Side-chain swaps in a minibinder against a MarR family regulator

The target was a MarR family transcriptional regulator from Bacillaceae. Its site was largely helical, running from Tyr9, Tyr12 and Tyr34 across Pro84 and Phe88 to the stretch between Ile98 and Leu112.

Target sequence: MKIELGITYPQYLVLLVLWEKEKISVKGLGEELYLDSGTLTPVLKRLEERGLIIRERSKEDERSVIITLTTEGNEFKEKVTLIPNAVFDKTGCNEEEIQSYNKSIRNLLNMLTSEQ

The starting design was a 71-residue minibinder with four helices.

Starting sequence: HHFFAFYFLPFFGLPASTVKDISKVLNSKLAKKARKELKKIFKKMLKNFSEKEADKIIDEMLDWMKESLNQ

Modelled complex:
């Protein structure tokens, strides 16, 4: 099945955090993703317009804006999870090989950033 | 119509922090070197794909990760 999700990379990172934490403040999300509010706000607006998240002021602190997933945002997680399993089968790699390559990627990144 | 490579990388078990760091190096002065080396690793992860399909998927993944912000 081909799935066109129509989201940008920053939008995807926001969803990854929400799928892990279920809800988070805008400030907390900015800290997780190393994004300032000027960059983050348009990303969140597009996700909200697509019906994937809700932005609400915290009842505990009205200065704080809380981001939560909608029903569609949670269902989107399932579509994304199903797609990776199908793609994973086509890669021809087992889980141990994938972990080894993931470690190679981390090692490469450390080398590039620590020495340059 | 593409296998949307944006979804391949996170679901190969890469943590969000690693995906974010890839995006950062792809938008740095090291971008050319990082892209070259990352393609070598990703090609090994797509061994059941033809070379043409693998190149397309990898280029799409790296282009998507290079889109750091609101693209």
């Amino acid at each position: 099945m081909k799935i066109e999700l129509g989201i940008t990379y920053p939008q995807y990172l926001v969803l990854l955090v929400l799928w892990e934490k279920e809800k988070i403040s805008v400030k907390g999300l900015g800290e997780e993703l190393y994004l300032d509010s000027g960059t983050l706000t348009p990303v969140l607006k597009r996700l909200e317009e697509r019906g994937l998240i809700i932005r609400e002021r915290s009842k505990e602190d009205e200065r704080s804006v809380i981001i939560t997933l909608t029903t569609e945002g949670n269902e989107f997680k399932e579509k994304v999870t199903l797609i990776p399993n199908a793609v994973f089968d086509k890669t021809g790699c087992n889980e141990e090989e994938i972990q080894s390559y993931n470690k190679s990627i981390r090692n490469l990144l450390n080398m590039l950033t620590s020495e340059q | 119509h593409h296998f949307f490579a944006f979804y391949f990388l996170p679901f190969f078990g890469l943590p969000a922090s690693t995906v974010k760091d890839i995006s950062k190096v792809l938008n740095s002065k090291l971008a050319k070197k990082a892209r070259k080396e990352l393609k070598k690793i990703f090609k090994k992860m797509l061994k059941n794909f033809s070379e043409k399909e693998a190149d397309k998927i990898i280029d799409e993944m790296l282009d998507w990760m290079k889109e750091s912000l609101n693209q």

All structures and binding effects here were computed, and experiments might show otherwise. Each variant was built on, and compared with, the best design so far, called the reference.

With F11Y in place, the binder was predicted to bind about as before. Phe11, in its first helix, had rested on target Pro84, whereas tyrosine only grazed target Ile83 and Ile98. The added hydroxyl found no evident partner, and the reference stood.

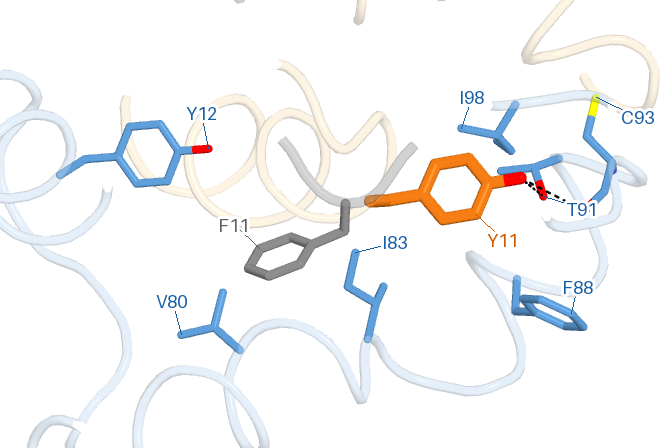
F11Y near target Ile83, Phe88 and Ile98, with the old side chain gray, the new one orange and target residues blue. In every panel, a dashed line is a polar contact in that particular model; the description keeps to bonds found in a majority of the models.

All told, the S17E and V19D variant was predicted to bind far more weakly, and was dropped. In the binder's second helix, Ser17 had brushed target Arg106 and Val19 had packed against target Tyr9. The variant could not be placed reliably. A charge at the nonpolar Val19 contact was a plausible cause, although the swaps were not separated.

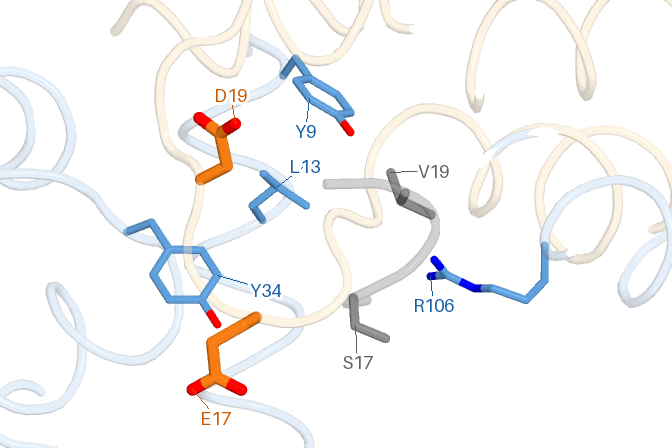
S17E and V19D laid onto the reference pose, with target Tyr9, Leu13, Tyr34 and Arg106.

The P10M and V25G variant's predicted grip was looser than the reference's, so neither swap was kept. Binder Pro10 had sat against target Tyr12, and binder Val25 against target Leu109. No dependable pose emerged. Methionine lacks proline's rigid ring, and glycine removes packing surface and destabilizes helices, so either could have contributed.

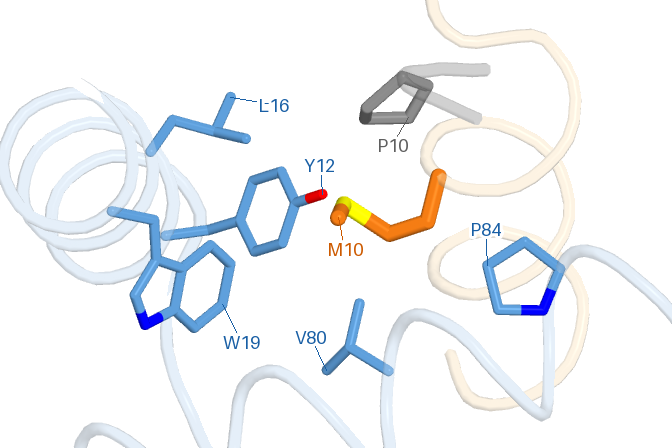
P10M laid onto the reference pose, with target Tyr12, Leu16, Val80 and Pro84.

F4Y with V25L did not move predicted binding appreciably. Binder position 4 had no lasting target contact as either residue. Leu25 reached target Leu112 and Thr113 in place of Leu109, while binder Ile22 lost target Ile105. Packing appeared to be redistributed without net benefit, and the reference was retained.

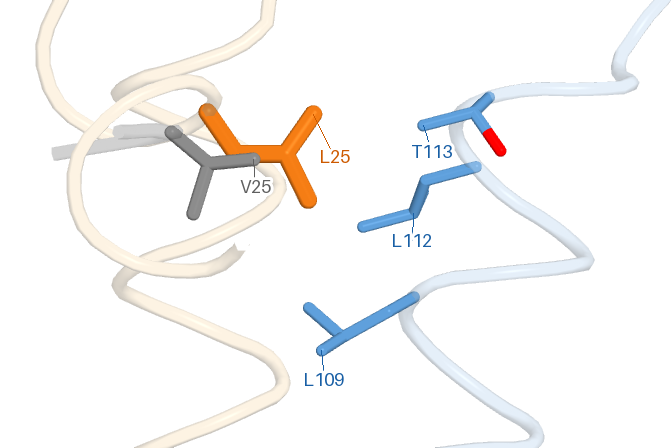
V25L with target Leu109, Leu112 and Thr113.

Once K44M and L46K were introduced, the binder was predicted to bind far more loosely, and both were discarded. In its third helix, Lys44 had lain against target Tyr101, and Leu46 had only skimmed target Thr91. The variant's placement was uncertain. Lysine at 46 may have disrupted nonpolar packing, but the contacts could not establish this.

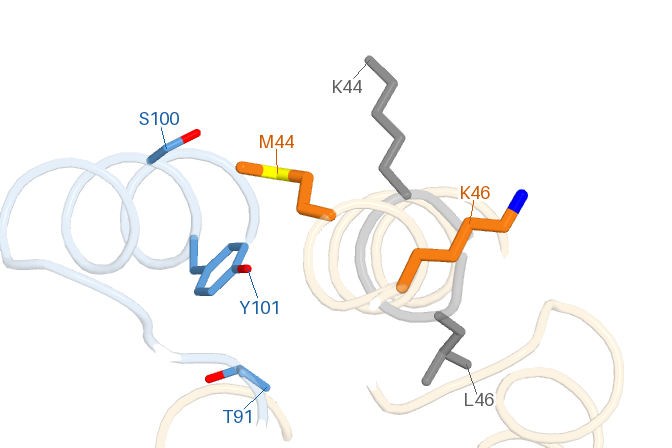
K44M and L46K with target Thr91, Ser100 and Tyr101.

Overall, the F6M and Q71R variant was predicted to bind much like the reference, which stayed. Methionine gave up binder Phe6's contact with target Ile7. At the binder's C-terminus, Arg71 just reached target Asp36 and Thr39, where glutamine had made no steady contact. The pose shifted, but the Phe6 contact seemed dispensable.

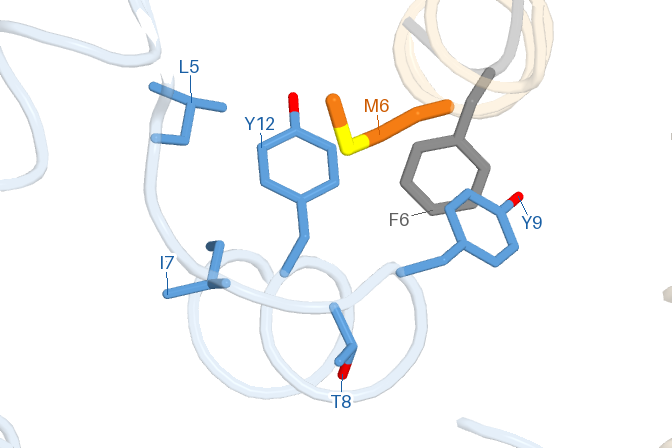
F6M with target Leu5, Ile7, Tyr9 and Tyr12.

The F6P and K20A variant's modelled grip was tighter, and it became the reference. Binder Pro6 also lacked the contact with target Ile7, while binder Ala20 still packed on target Leu33 and Tyr34. Nearby, binder Ala16 gained packing on target Leu16 and Val17 and a backbone hydrogen bond to Glu20. Trimming the lysine may have let the second helix settle closer, though proline could equally have mattered.

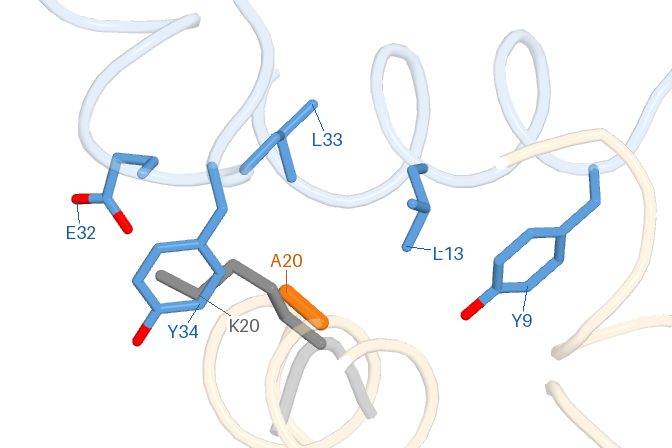
K20A with target Leu13, Glu32, Leu33 and Tyr34.

L9S with F12Y impaired predicted binding and was not carried forward. Binder Leu9 had made no steady target contact, and serine now touched target Pro84. The binder's new Tyr12 lay on target Pro84 and Phe88, without the backbone hydrogen bond that Phe12 had made to target Asn102. Losing that bond may have outweighed the new packing, but neither swap was tested alone.

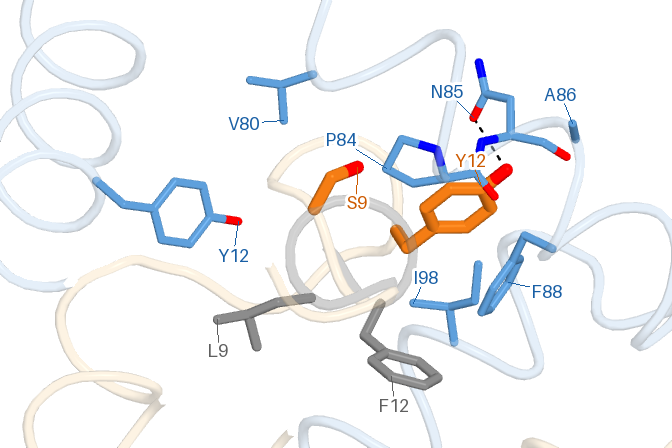
L9S and F12Y with target Tyr12, Pro84, Phe88 and Ile98.

With A16I, the binder was predicted to bind more loosely, so alanine stayed. Binder Ala16 had fitted against target Leu16 and Val17, with its backbone bonded to Glu20. Isoleucine met target Leu33 instead, the pose shifted, and binder Asp21 lost its hydrogen bond to target Tyr34. The branched side chain was probably too bulky for this close approach.

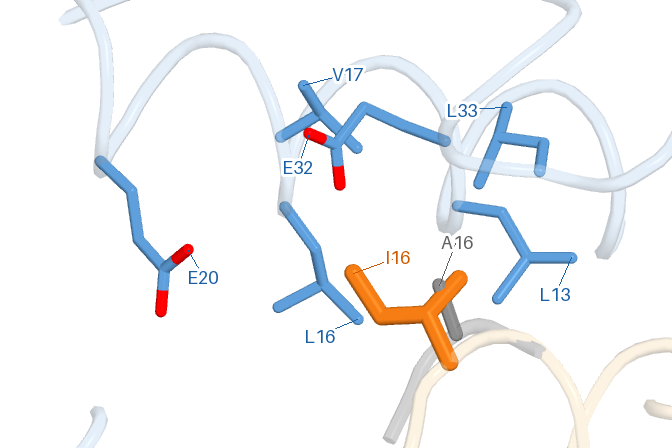
A16I with target Leu16, Val17, Glu20 and Leu33.

On balance, the F12M variant was predicted to bind more strongly, and it replaced the reference. The backbone hydrogen bond to target Asn102 persisted, and the gains lay elsewhere in the first helix: binder Tyr7, Phe8 and Leu9 picked up target Glu4, Phe88 and Tyr9, respectively. A few other contacts lapsed. Exchanging a rigid ring for a flexible chain may have let this helix seat better.

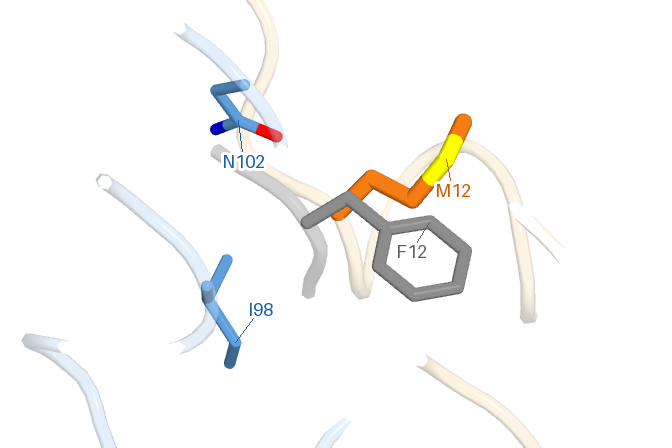
F12M with target Ile98 and Asn102.

The D21E and F42Y variant's computed grip was looser, and it was set aside. Binder Asp21 had formed both a salt bridge with target Arg106 and a hydrogen bond to target Tyr34. The longer glutamate kept the bridge but only packed against the tyrosine and target Leu109. Binder position 42 stayed on target Ile105, and the pose shifted. Aspartate's shorter reach may have suited its partners, although the new hydroxyl at 42 could also have interfered.

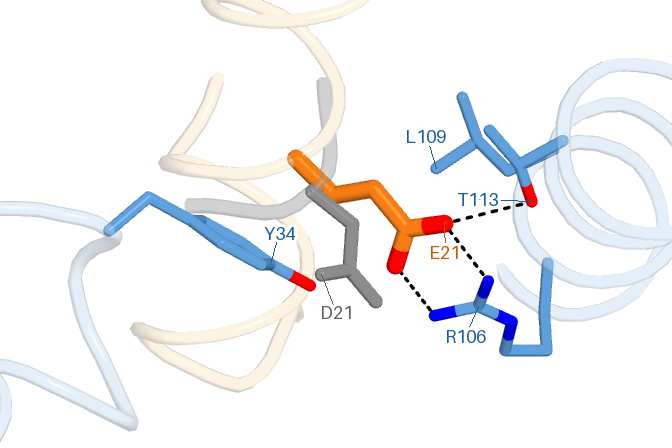
D21E with target Tyr34, Arg106 and Leu109.

G13E with M65L greatly impaired predicted binding, leaving the reference unchanged. Gly13, in the loop after the binder's first helix, had only grazed target Asn102. Glutamate hydrogen-bonded to target Gln99 but brought its negative charge close to target Glu95. In the fourth helix, Leu65 kept little of methionine's packing on target Tyr9. Both repulsion and lost packing were plausible causes.

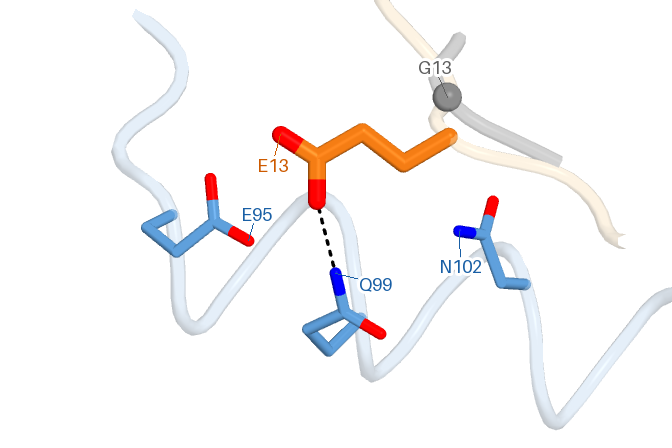
G13E with target Glu95, Gln99 and Asn102.

Once I41L was made, the binder was predicted to bind less tightly, and isoleucine was retained. In the third helix, Ile41 had touched target Tyr101, Ser104, Ile105 and Leu108. Leucine lost Tyr101, the pose shifted, and binder Tyr7 and Phe8 gave up some contacts while others formed. Since the two residues are isomers, the result pointed to shape as the deciding feature.

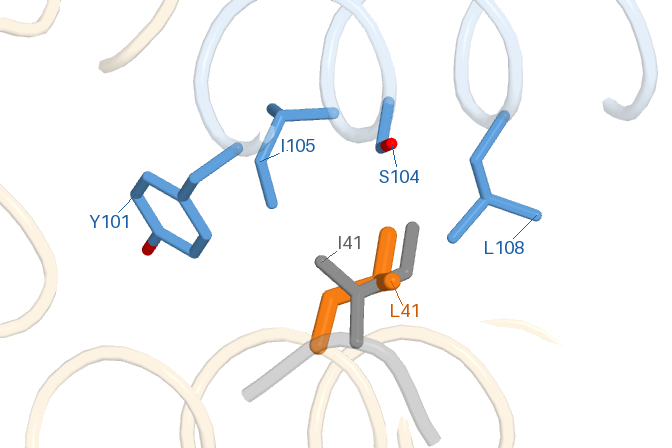
I41L with target Tyr101, Ser104, Ile105 and Leu108.

All told, the M12L variant was predicted to bind about the same, and methionine remained. Leucine preserved the backbone hydrogen bond to target Asn102, and binder Trp64 added a contact with target Thr8. Either aliphatic side chain apparently sufficed, suggesting that the earlier gain owed more to removing the ring than to adding sulfur.

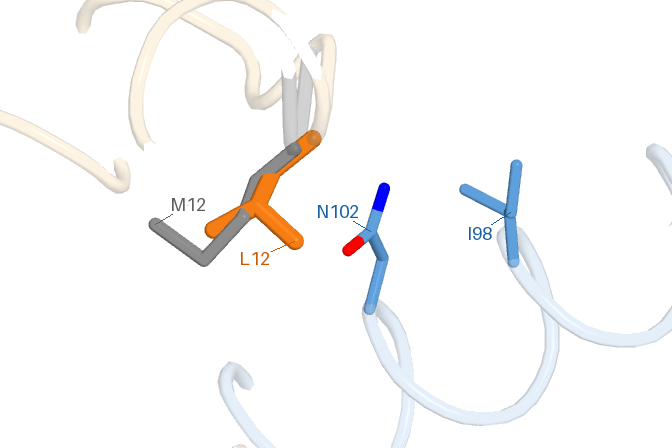
M12L with target Ile98 and Asn102.

The G13Q and S68G variant's predicted grip was tighter, making it the new reference. Where glycine had made scant contact, binder Gln13 hydrogen-bonded to target Glu95, packed on Ile98 and bonded through its backbone to Asn102. Binder Gly68 kept only a trace of serine's contact with target Tyr9, and some packing lapsed elsewhere. Unlike glutamate, glutamine offers a neutral hydrogen-bond donor to an acid. That chemistry likely helped, although its effect was not isolated.

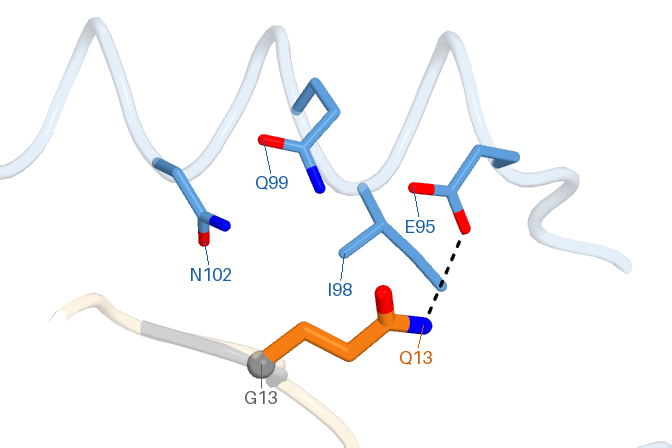
G13Q with target Glu95, Ile98, Gln99 and Asn102.

Y7F left predicted binding essentially unmoved and was not kept. Binder Tyr7 had hydrogen-bonded to the side chain and backbone of target Glu4. Phenylalanine lost those bonds but still packed on target Glu4, Leu5, Ile83 and Pro84. The ring therefore seemed to matter more than the hydroxyl, whose bonds may only have replaced those to water.

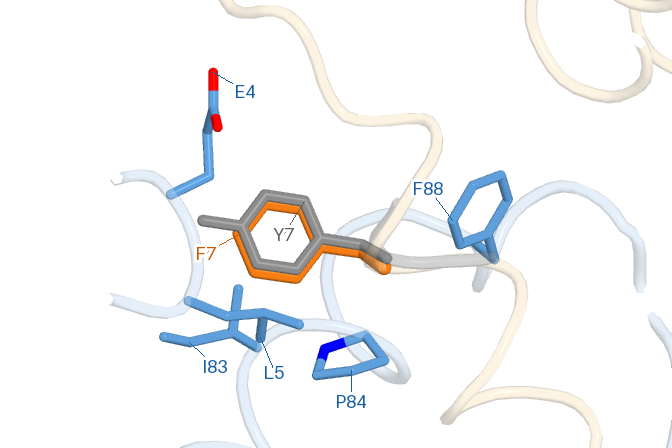
Y7F with target Glu4, Leu5, Ile83 and Pro84.

With S17T and L38Y, the binder was predicted to bind far more loosely, and the reference held. Binder position 17 remained marginal, just touching target Glu32. Binder Leu38 had packed on target Leu108; tyrosine added packing on target Ile105 and hydrogen bonds to the backbone of Ile105 and Leu109. However, the pose shifted, and binder Leu9 lost target Tyr9 and Tyr12. The larger ring may have wedged the binder out of position, though threonine's share was unknown.

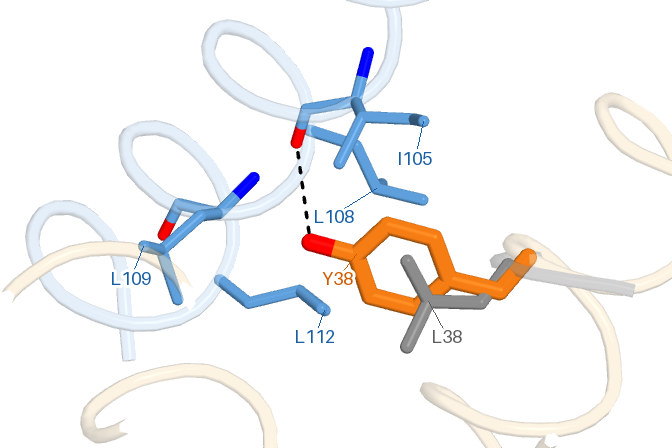
L38Y with target Ile105, Leu108, Leu109 and Leu112.

Taken together, F8G and K24W gave a variant predicted to bind more weakly, which was dropped. Glycine removed binder Phe8's packing on target Phe88, while binder Trp24 lay on target Tyr34 just as lysine had. Neighboring binder Tyr7 also lost some contacts. The missing ring, perhaps with a loosened first helix, was the likelier cause, but the swaps were not separated.

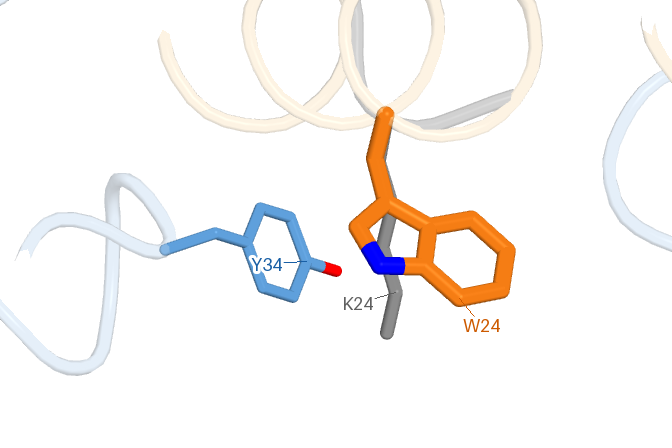
K24W with target Tyr34.

The best design overall carried F6P, F12M, G13Q, K20A and S68G. It was predicted to bind far better than the starting design, with a confidently modelled interface.

Final sequence: HHFFAPYFLPFMQLPASTVADISKVLNSKLAKKARKELKKIFKKMLKNFSEKEADKIIDEMLDWMKEGLNQ

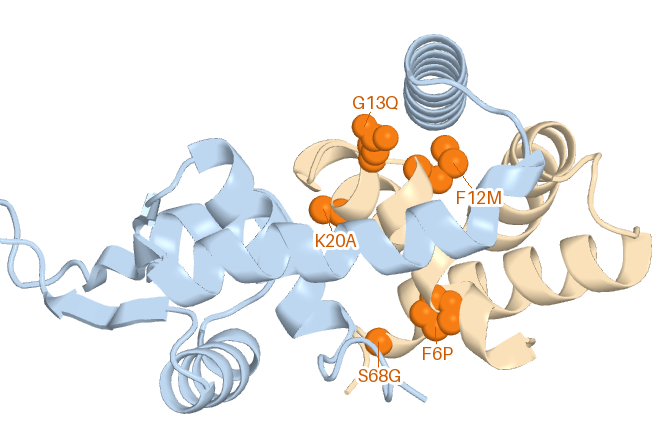
The final complex, with the target pale blue, the binder pale orange and side chains that differ from the start as orange spheres.

For this target, the predictions favored nonpolar packing along the binder's first three helices. In the first, they favored an aromatic ring at 7 against target Ile83 and Pro84, Phe8 against target Phe88, Pro10 against target Tyr12, and methionine or leucine at 12. In the second, they favored small residues at 16 and 20 and a nonpolar Val19 against target Tyr9, which binder Met65 also covered. In the third, they favored Leu38 and Ile41 against the target helix bearing Ile105 and Leu108. The preferred polar contacts ran from binder Gln13 to target Glu95, from the backbone at 12 and 13 to target Asn102, and from binder Asp21 to target Tyr34 and Arg106.

The predictions argued most directly against bulk at binder position 16, phenylalanine at 12 and leucine at 41. With less certainty, because the swaps came in pairs, they also disfavored acids at 13 and 19, lysine at 46, tyrosine at 38, and glycine in place of the packing residues at 8 and 25.